Side-chain swaps in a minibinder against an archaeal dinitrogenase iron-molybdenum cofactor protein

The target is an archaeal protein annotated as dinitrogenase iron-molybdenum cofactor, possibly a single domain of it. The site spans several strands and the neighboring helices and loops.

Target sequence: MRVAIAEENGSVSQHFGRTRNYLFVDIEAGKVISKKLVPNPGAANHQPGQLPKFVAENKADWVIAGGMGPMAVNLFQQNNIQVVTGIQGSTDEVIQKVLDGTLQGGQSLCEHAHLSPEEHGKHHNQVHS

Starting binder, a helical minibinder of 78 residues: QRPLTRRERMQAFMREIRRELEQAYRRYILRNPAAYPADVRAQAREHRRLLQQGIATPQDYFEMYVFLRRLRKLAAAQ

This is the structural model for those sequences.
Amino acid sequence: MRVAIAEENGSVSQHFGRTRNYLFVDIEAGKVISKKLVPNPGAANHQPGQLPKFVAENKADWVIAGGMGPMAVNLFQQNNIQVVTGIQGSTDEVIQKVLDGTLQGGQSLCEHAHLSPEEHGKHHNQVHS
Amino acid sequence: QRPLTRRERMQAFMREIRRELEQAYRRYILRNPAAYPADVRAQAREHRRLLQQGIATPQDYFEMYVFLRRLRKLAAAQ
């Protein structure tokens, strides 16, 4: 699987669209196969449709960020790119937690206990308000 | 040997996670529950509930992928 991580100063960025870099990580059979740090092409002039295309062109299927607005999530999903939010820490720590099975992605499991099936998808994408 | 599309890769991932979660739960948790921490057993039950009810989101599938890695490491340490 290939994952794009919003990266800023060695950490997962809380703002996917405003981050300095994207870290593309290939994970196969529980191992990191490659890592590639790529500058955000829209750092100066962000346009909403630009970043999903950029991530798609880099062949990532997943995006990891601390937060992402619901419009941005929808644009990624229109490109068949899935989004994981509520992630914090250094990018190295986050990658290691994926490999070790200790990464906790926000409130997804706790939120299901209080919502109807249709409401779960809407609520999970807004970890920070 | 044609490359899968991104949609096909995502669908294959979700099918694999569903299959692997059910197999790991039966093989490890049900066979020897006492070998696993209570939080691991609770996570396994909740993940199975989400899949059985058809309400698992894409983020839920990613979290199941991560959980399966923890569960297999715990099982290997048995």

All complexes here are models, and the binding outcomes are predicted from them rather than measured. Each design applies swaps to the incumbent, the best binder so far.

The first design swaps arginine 7 to glutamine and arginine 70 to glutamine. The arginines rest on target Asn80 and Gly101, respectively. Predicted affinity falls sharply. No reliable bound arrangement emerges, and the two effects cannot be separated.

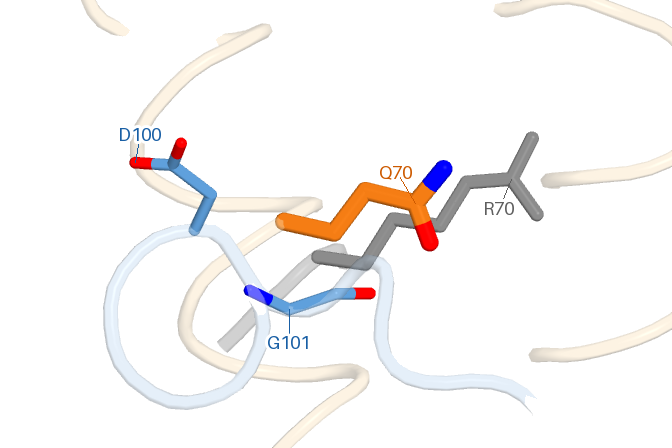
Arginine 70 to glutamine near target Asp100 and Gly101, with the old side chain gray, the new one orange and target residues blue. The close-ups each come from a single predicted structure, whose polar contacts are dashed; some don't hold up in repeat predictions, and the text doesn't count them.

Next comes arginine 6 to glutamate. In the binder's first helix, Arg6 forms a salt bridge with target Asp61, hydrogen-bonds to the backbones of Ala56 and Ala60, and lies against Asn80 and Ile81. The swap is predicted to weaken binding greatly. The binder's placement becomes uncertain, probably because glutamate cannot donate those bonds and brings negative charge toward Asp61.

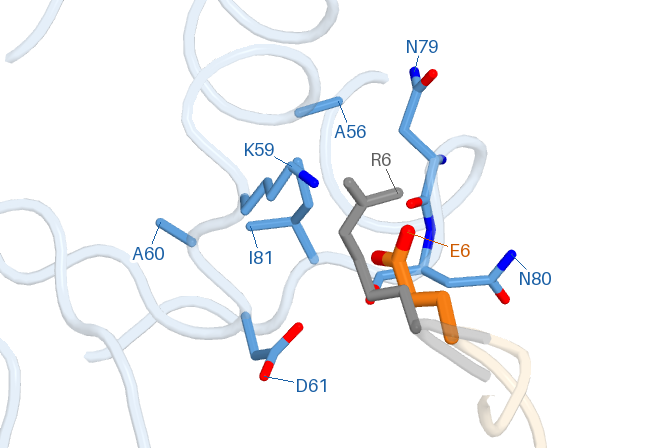
Arginine 6 to glutamate, overlaid on the earlier pose, near target Ala56, Ala60 and Asp61.

Arginine 6 to phenylalanine is paired with arginine 9 to threonine. Both arginines form salt bridges with target Asp61. The calculation strongly disfavors the pair. It yields no dependable complex, plausibly because that aspartate loses both partners.

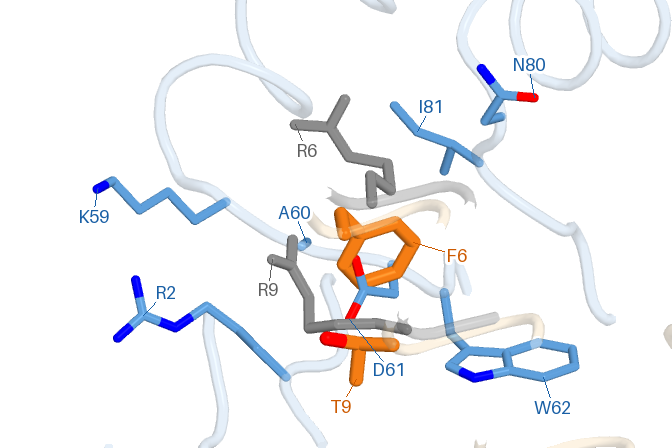
Arginine 6 to phenylalanine and arginine 9 to threonine, overlaid on the earlier pose, near target Asp61 and Trp62.

In the binder's third helix, glutamine 59 to asparagine accompanies valine 66 to isoleucine. The glutamine touches target Val84 and bonds to the Thr85 backbone, while the valine sits against Val98, Gly101 and Leu103. Affinity is expected to drop steeply. Both swaps are conservative, and no trustworthy model shows which is responsible.

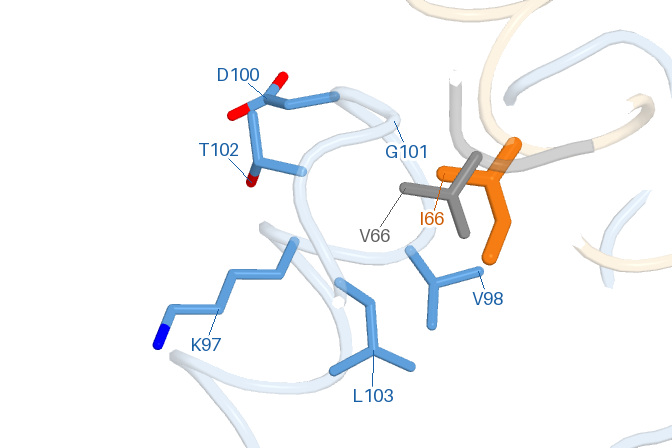
Valine 66 to isoleucine beside target Val98, Gly101 and Leu103.

Another design swaps leucine 50 to isoleucine in the second helix and glutamate 63 to proline in the third. The old residues contact target His112 and Gly105, respectively. Predicted affinity falls. Binder Ile50 keeps its contact, but Pro63 only grazes target Ser108, and binder Gln59 moves from target Val84 and Thr85 to Gln82 and Val83. Proline may distort the helix.

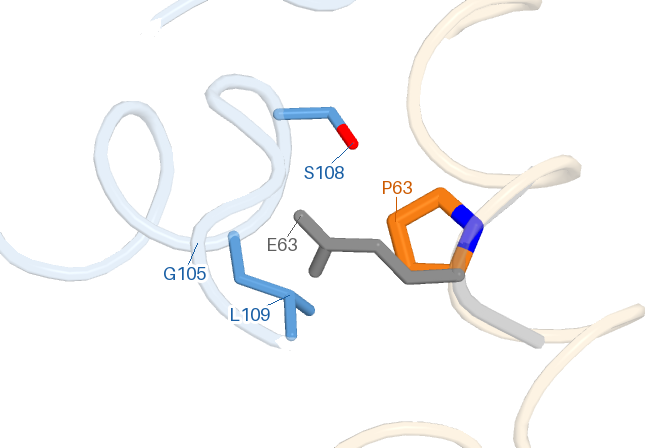
Glutamate 63 to proline near target Gly105 and Ser108.

Arginine 6 to methionine and glutamine 59 to leucine replace the polar partners of target Asp61 and Thr85. The design is predicted to diminish binding severely. Its docking is unresolved, perhaps because neither new side chain can make the original hydrogen bonds.

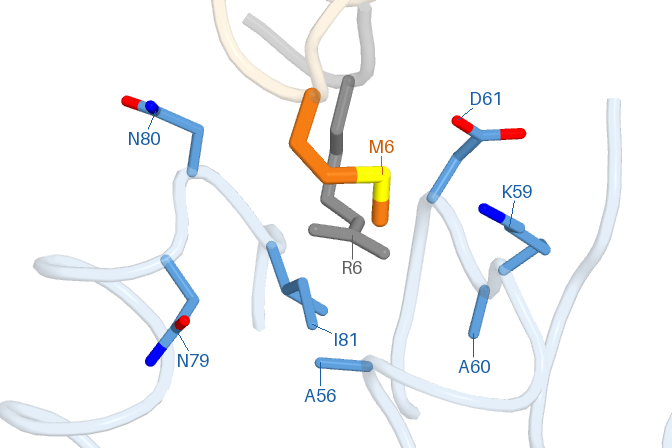
Arginine 6 to methionine near target Ala56, Asp61 and Ile81.

Glutamate 46 to alanine comes with tyrosine 65 to arginine. The glutamate brushes target Leu109 and His112, and the tyrosine leans on Met1. This design is heavily disfavored by the calculation. No clear binding geometry results, so blaming the loss of the ring against Met1 is only a guess.

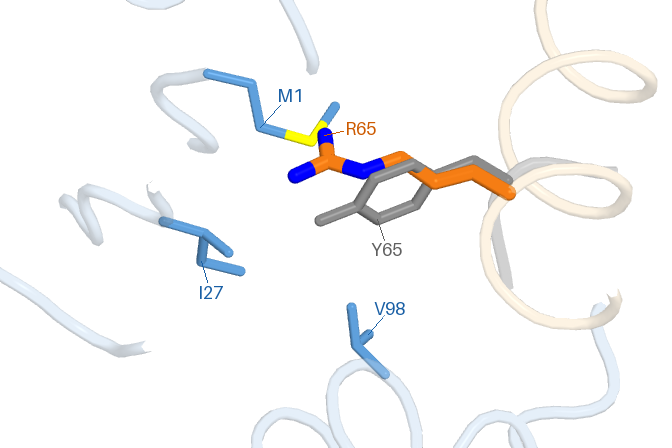
Tyrosine 65 to arginine, overlaid on the earlier pose, near target Met1, Ile27 and Val98.

The next swaps are arginine 49 to glutamine and lysine 73 to tyrosine. The arginine just reaches target His112, while the lysine forms a salt bridge with Asp100. Predicted affinity falls a long way. The complex is too uncertain for its contacts to explain why.

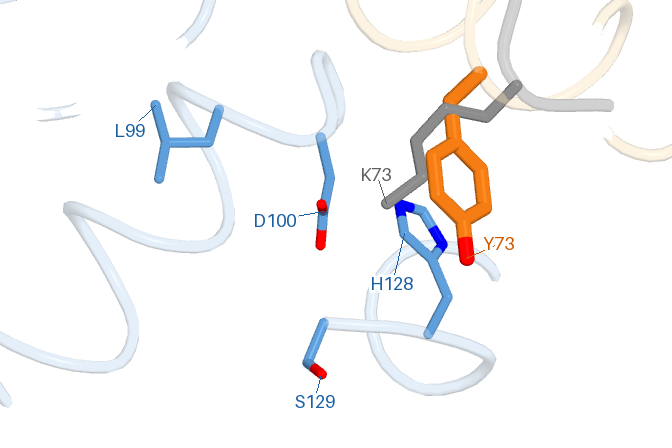
Lysine 73 to tyrosine near target Leu99 and Asp100.

Arginine 69 to isoleucine is tried alone. From the third helix, the arginine reaches target Gly30 and Leu99 and bonds to the Leu99 backbone. The swap is predicted to strengthen binding greatly, and this design replaces the start as incumbent. Binder Ile69 rests on target Gly101, and binder Val66 adds target Thr102. Meanwhile, binder Leu50 and Asp60 lose their hold on target His112, and Asp60 its bond to target Ser108. A shorter, uncharged side chain may let the helix settle better against the Gly101 loop.

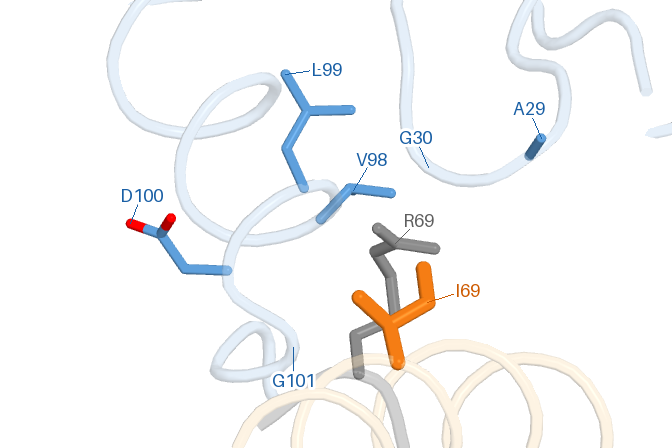
Arginine 69 to isoleucine near target Gly30, Leu99 and Gly101.

With Ile69 carried forward, glutamine 43 to arginine joins glutamate 63 to phenylalanine. The glutamine skims target Gln104, and the glutamate bonds to the Gly105 backbone. The pair is expected to enhance affinity and is kept. Binder Arg43 now lies against target Gln104, while Phe63 spreads over target Val84, Ile87, Leu103, Gln104 and Gly105. Covering this partly hydrophobic patch probably helps, though either swap could contribute.

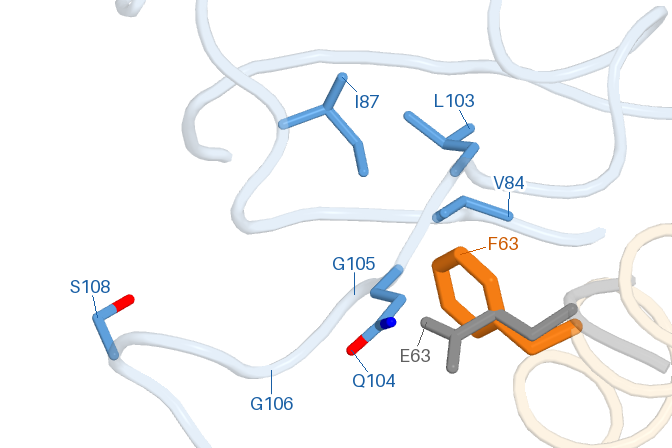
Glutamate 63 to phenylalanine among target Val84, Ile87, Leu103 and Gln104.

Arginine 6 to glutamine is combined with phenylalanine 62 to leucine. The arginine still pairs with target Asp61, and the ring nestles among Met1, Trp62, Ile64 and Val84. The calculation disfavors this by a wide margin. It finds no convincing fit, possibly because both charge and hydrophobic bulk are lost.

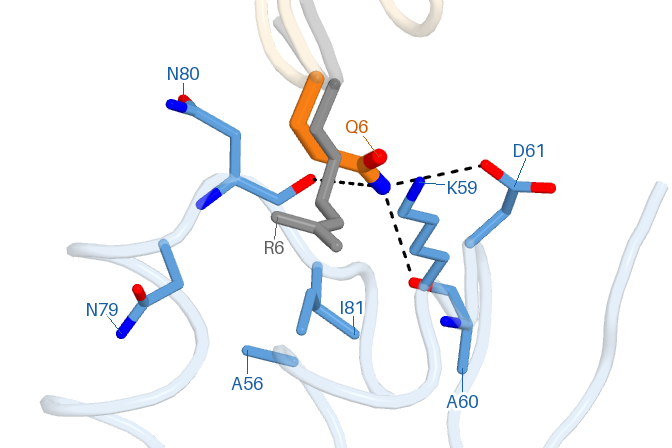
Arginine 6 to glutamine near target Ala60, Asp61 and Asn80.

Arginine 43 to lysine and valine 66 to phenylalanine alter the contact with target Gln104 and the one with Val98, Gly101 and Leu103. The design is expected to reduce affinity substantially. Binder Lys43 hardly reaches Gln104, and Phe66 leaves the loop for target Met1, Ile27 and Val98. Binder Ile69 also loses target Gly101, suggesting that the ring is too large for the valine's space.

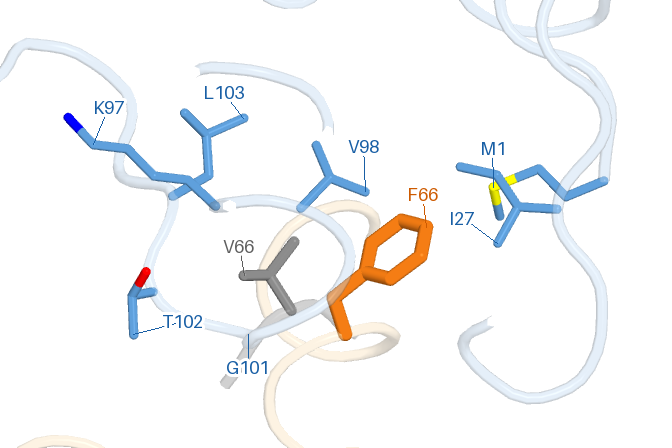
Valine 66 to phenylalanine near target Met1, Ile27, Val98 and Leu103.

Valine 66 to asparagine changes only the residue facing target Val98, Gly101 and Leu103. Predicted affinity falls sharply. The asparagine bonds to the target backbone at Lys97, Val98, Thr102 and Leu103, while binder Arg6 loses its salt bridge. The new bonds may not repay the cost of taking an amide out of water.

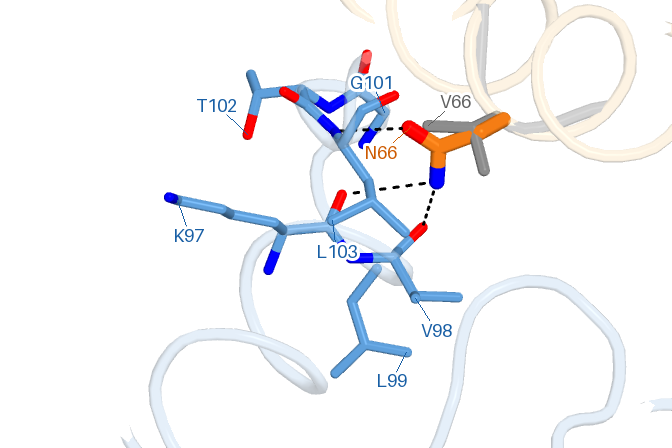
Valine 66 to asparagine beside target Lys97, Val98, Thr102 and Leu103.

Phenylalanine 63 to leucine is tried with isoleucine 69 to arginine. The ring covers the target patch around Val84 and Leu103, and the isoleucine touches Gly101. Binding is predicted to weaken. Binder Leu63 misses target Val84 and Ile87, while Arg69 bonds to the target backbone at Gly30, Val98 and Leu99. Reduced hydrophobic cover and the returning arginine may both cost something.

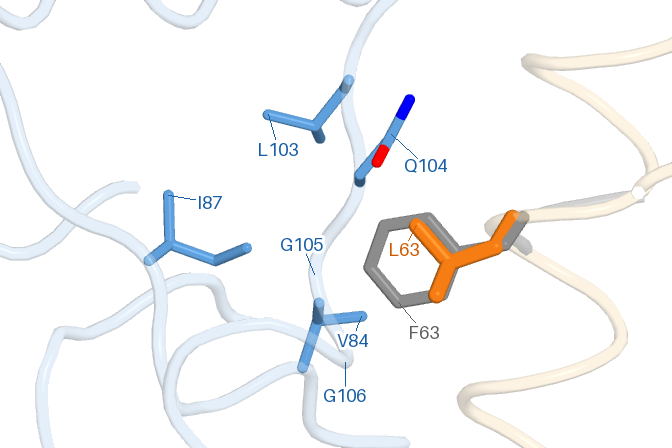
Phenylalanine 63 to leucine near target Val84, Ile87 and Leu103.

Glutamine 59 to histidine and arginine 70 to histidine follow. The glutamine engages target Val84 and Thr85, and the arginine Gly101. The pair is strongly disfavored by the calculation. Binder His59 bonds to the target backbone at Gly106 instead of Thr85, and His70 retains the Gly101 contact. Binder Phe62 loses target Ile64, and Phe63 loses target Ile87 and Gly105, so poorer seating of the rings may be the cause.

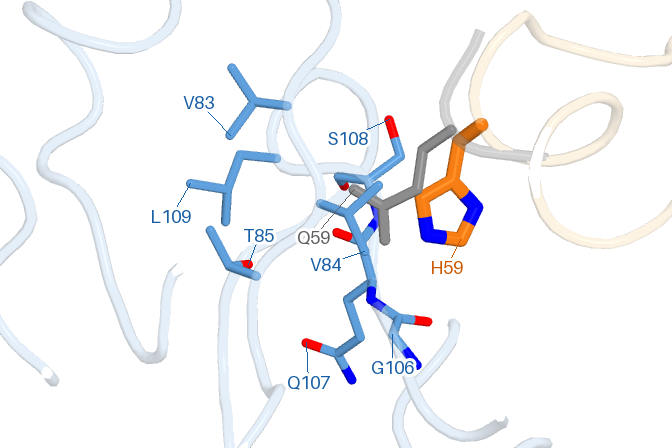
Glutamine 59 to histidine near target Val84, Thr85 and Gly106.

Isoleucine 69 to asparagine comes with lysine 73 to leucine. The isoleucine touches target Gly101, while the lysine bonds to the Leu99 backbone and pairs with Asp100. The design is predicted to boost binding and becomes the incumbent. Binder Asn69 bonds to the backbone of target Val98, Leu73 rests against target Asp100, and Phe63 loses target Ile87. The salt bridge appears dispensable here, but neither swap can be credited alone.

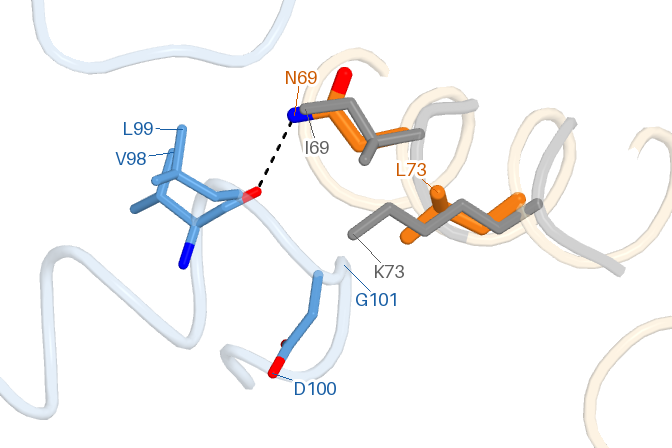
Isoleucine 69 to asparagine and lysine 73 to leucine along target Val98 through Gly101.

Arginine 6 to asparagine and phenylalanine 62 to arginine replace the partner of target Asp61 and the ring among Met1, Trp62, Ile64, Val84 and Val98. Predicted affinity plunges. No well-defined complex is found, as might follow from breaking a salt bridge and placing charge in a hydrophobic pocket.

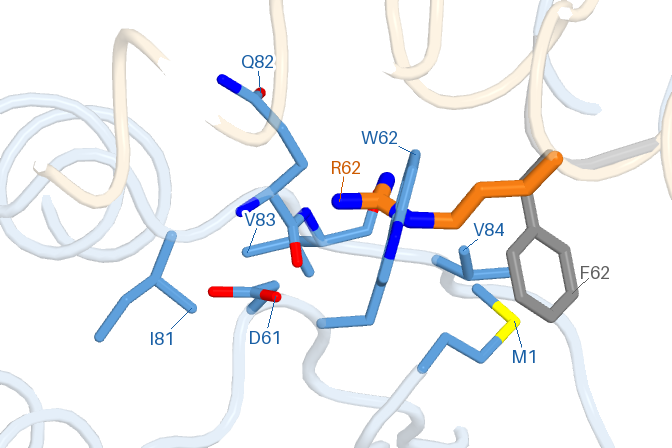
Phenylalanine 62 to arginine, overlaid on the earlier pose, near target Met1, Trp62 and Val84.

Phenylalanine 62 to tyrosine and phenylalanine 63 to leucine change the two rings that share target Val84. The swaps are predicted to diminish binding greatly. The binder's position is left in doubt. A buried hydroxyl and reduced cover at position 63 are both plausible costs.

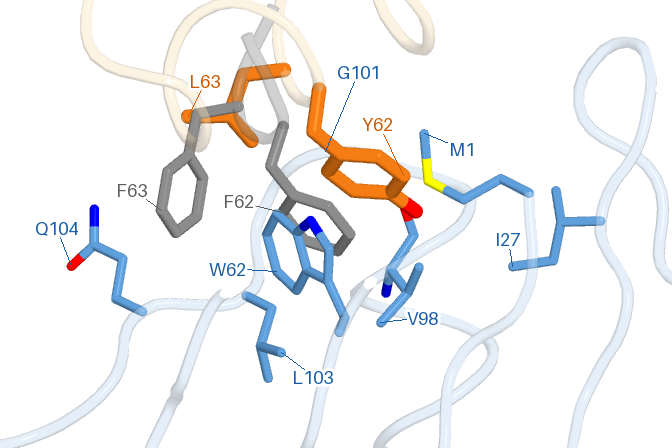
Phenylalanine 62 to tyrosine and phenylalanine 63 to leucine near target Trp62, Val98 and Leu103.

Arginine 6 to glutamate is paired with phenylalanine 63 to glutamine, changing the contacts around target Asp61 and Leu103. The design is expected to reduce affinity markedly. The binder shifts, with Glu6 only brushing target Ala56, Asn79 and Asn80, and Gln63 bonding to the backbone of target Gly105. Charge repulsion and lost hydrophobic contact probably combine.

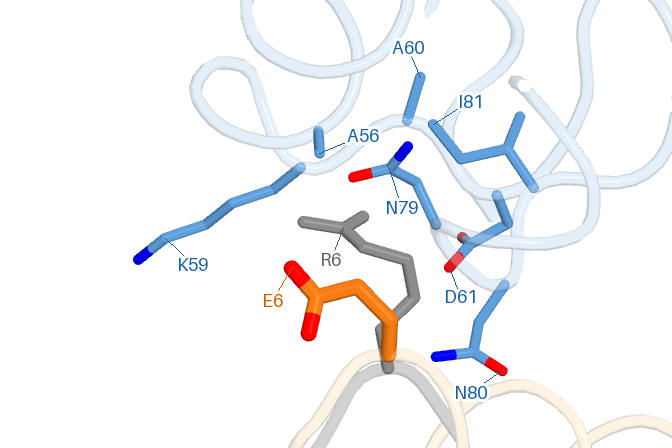
Arginine 6 to glutamate near target Ala56, Asp61, Asn79 and Asn80.

The best design overall carries glutamine 43 to arginine, glutamate 63 to phenylalanine, arginine 69 to asparagine and lysine 73 to leucine. The calculation strongly favors it over the start and models its interface with confidence.

Final sequence: QRPLTRRERMQAFMREIRRELEQAYRRYILRNPAAYPADVRARAREHRRLLQQGIATPQDYFFMYVFLNRLRLLAAAQ

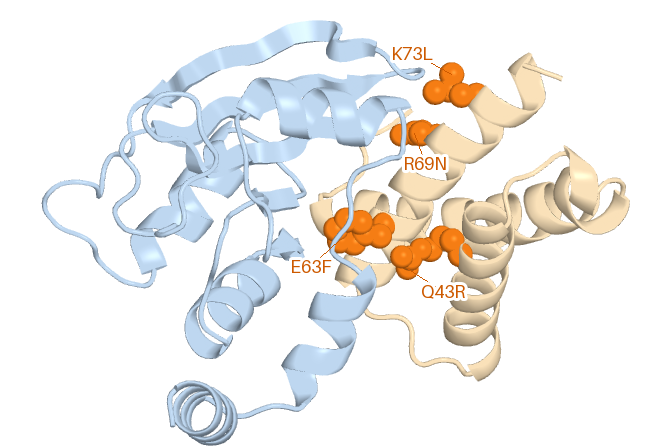
The whole final complex, with the target pale blue, the binder pale orange and side chains that differ from the start as orange spheres.

The predictions favor a charged anchor beside a hydrophobic core. Binder Arg6 supplies the anchor, holding the target backbone and sharing target Asp61 with binder Arg9, and every design replacing it fares far worse. In the core, they favor phenylalanine at binder positions 62 and 63, over target Trp62, Val84 and Leu103, and a small nonpolar valine at 66. Binder Met10 and Phe13 add contacts but are untested, while support for keeping Gln59, Tyr65 and Arg70 comes only from paired swaps.

Beside target Val98 through Gly101, the predictions favor an uncharged residue shorter than arginine at binder position 69: isoleucine or, better, asparagine together with leucine at 73. They argue against an acid at 6, a ring or amide at 66 and, less certainly, polar groups at 62 or proline at 63. Extra hydrogen bonds alone do not make a design more favored at this site.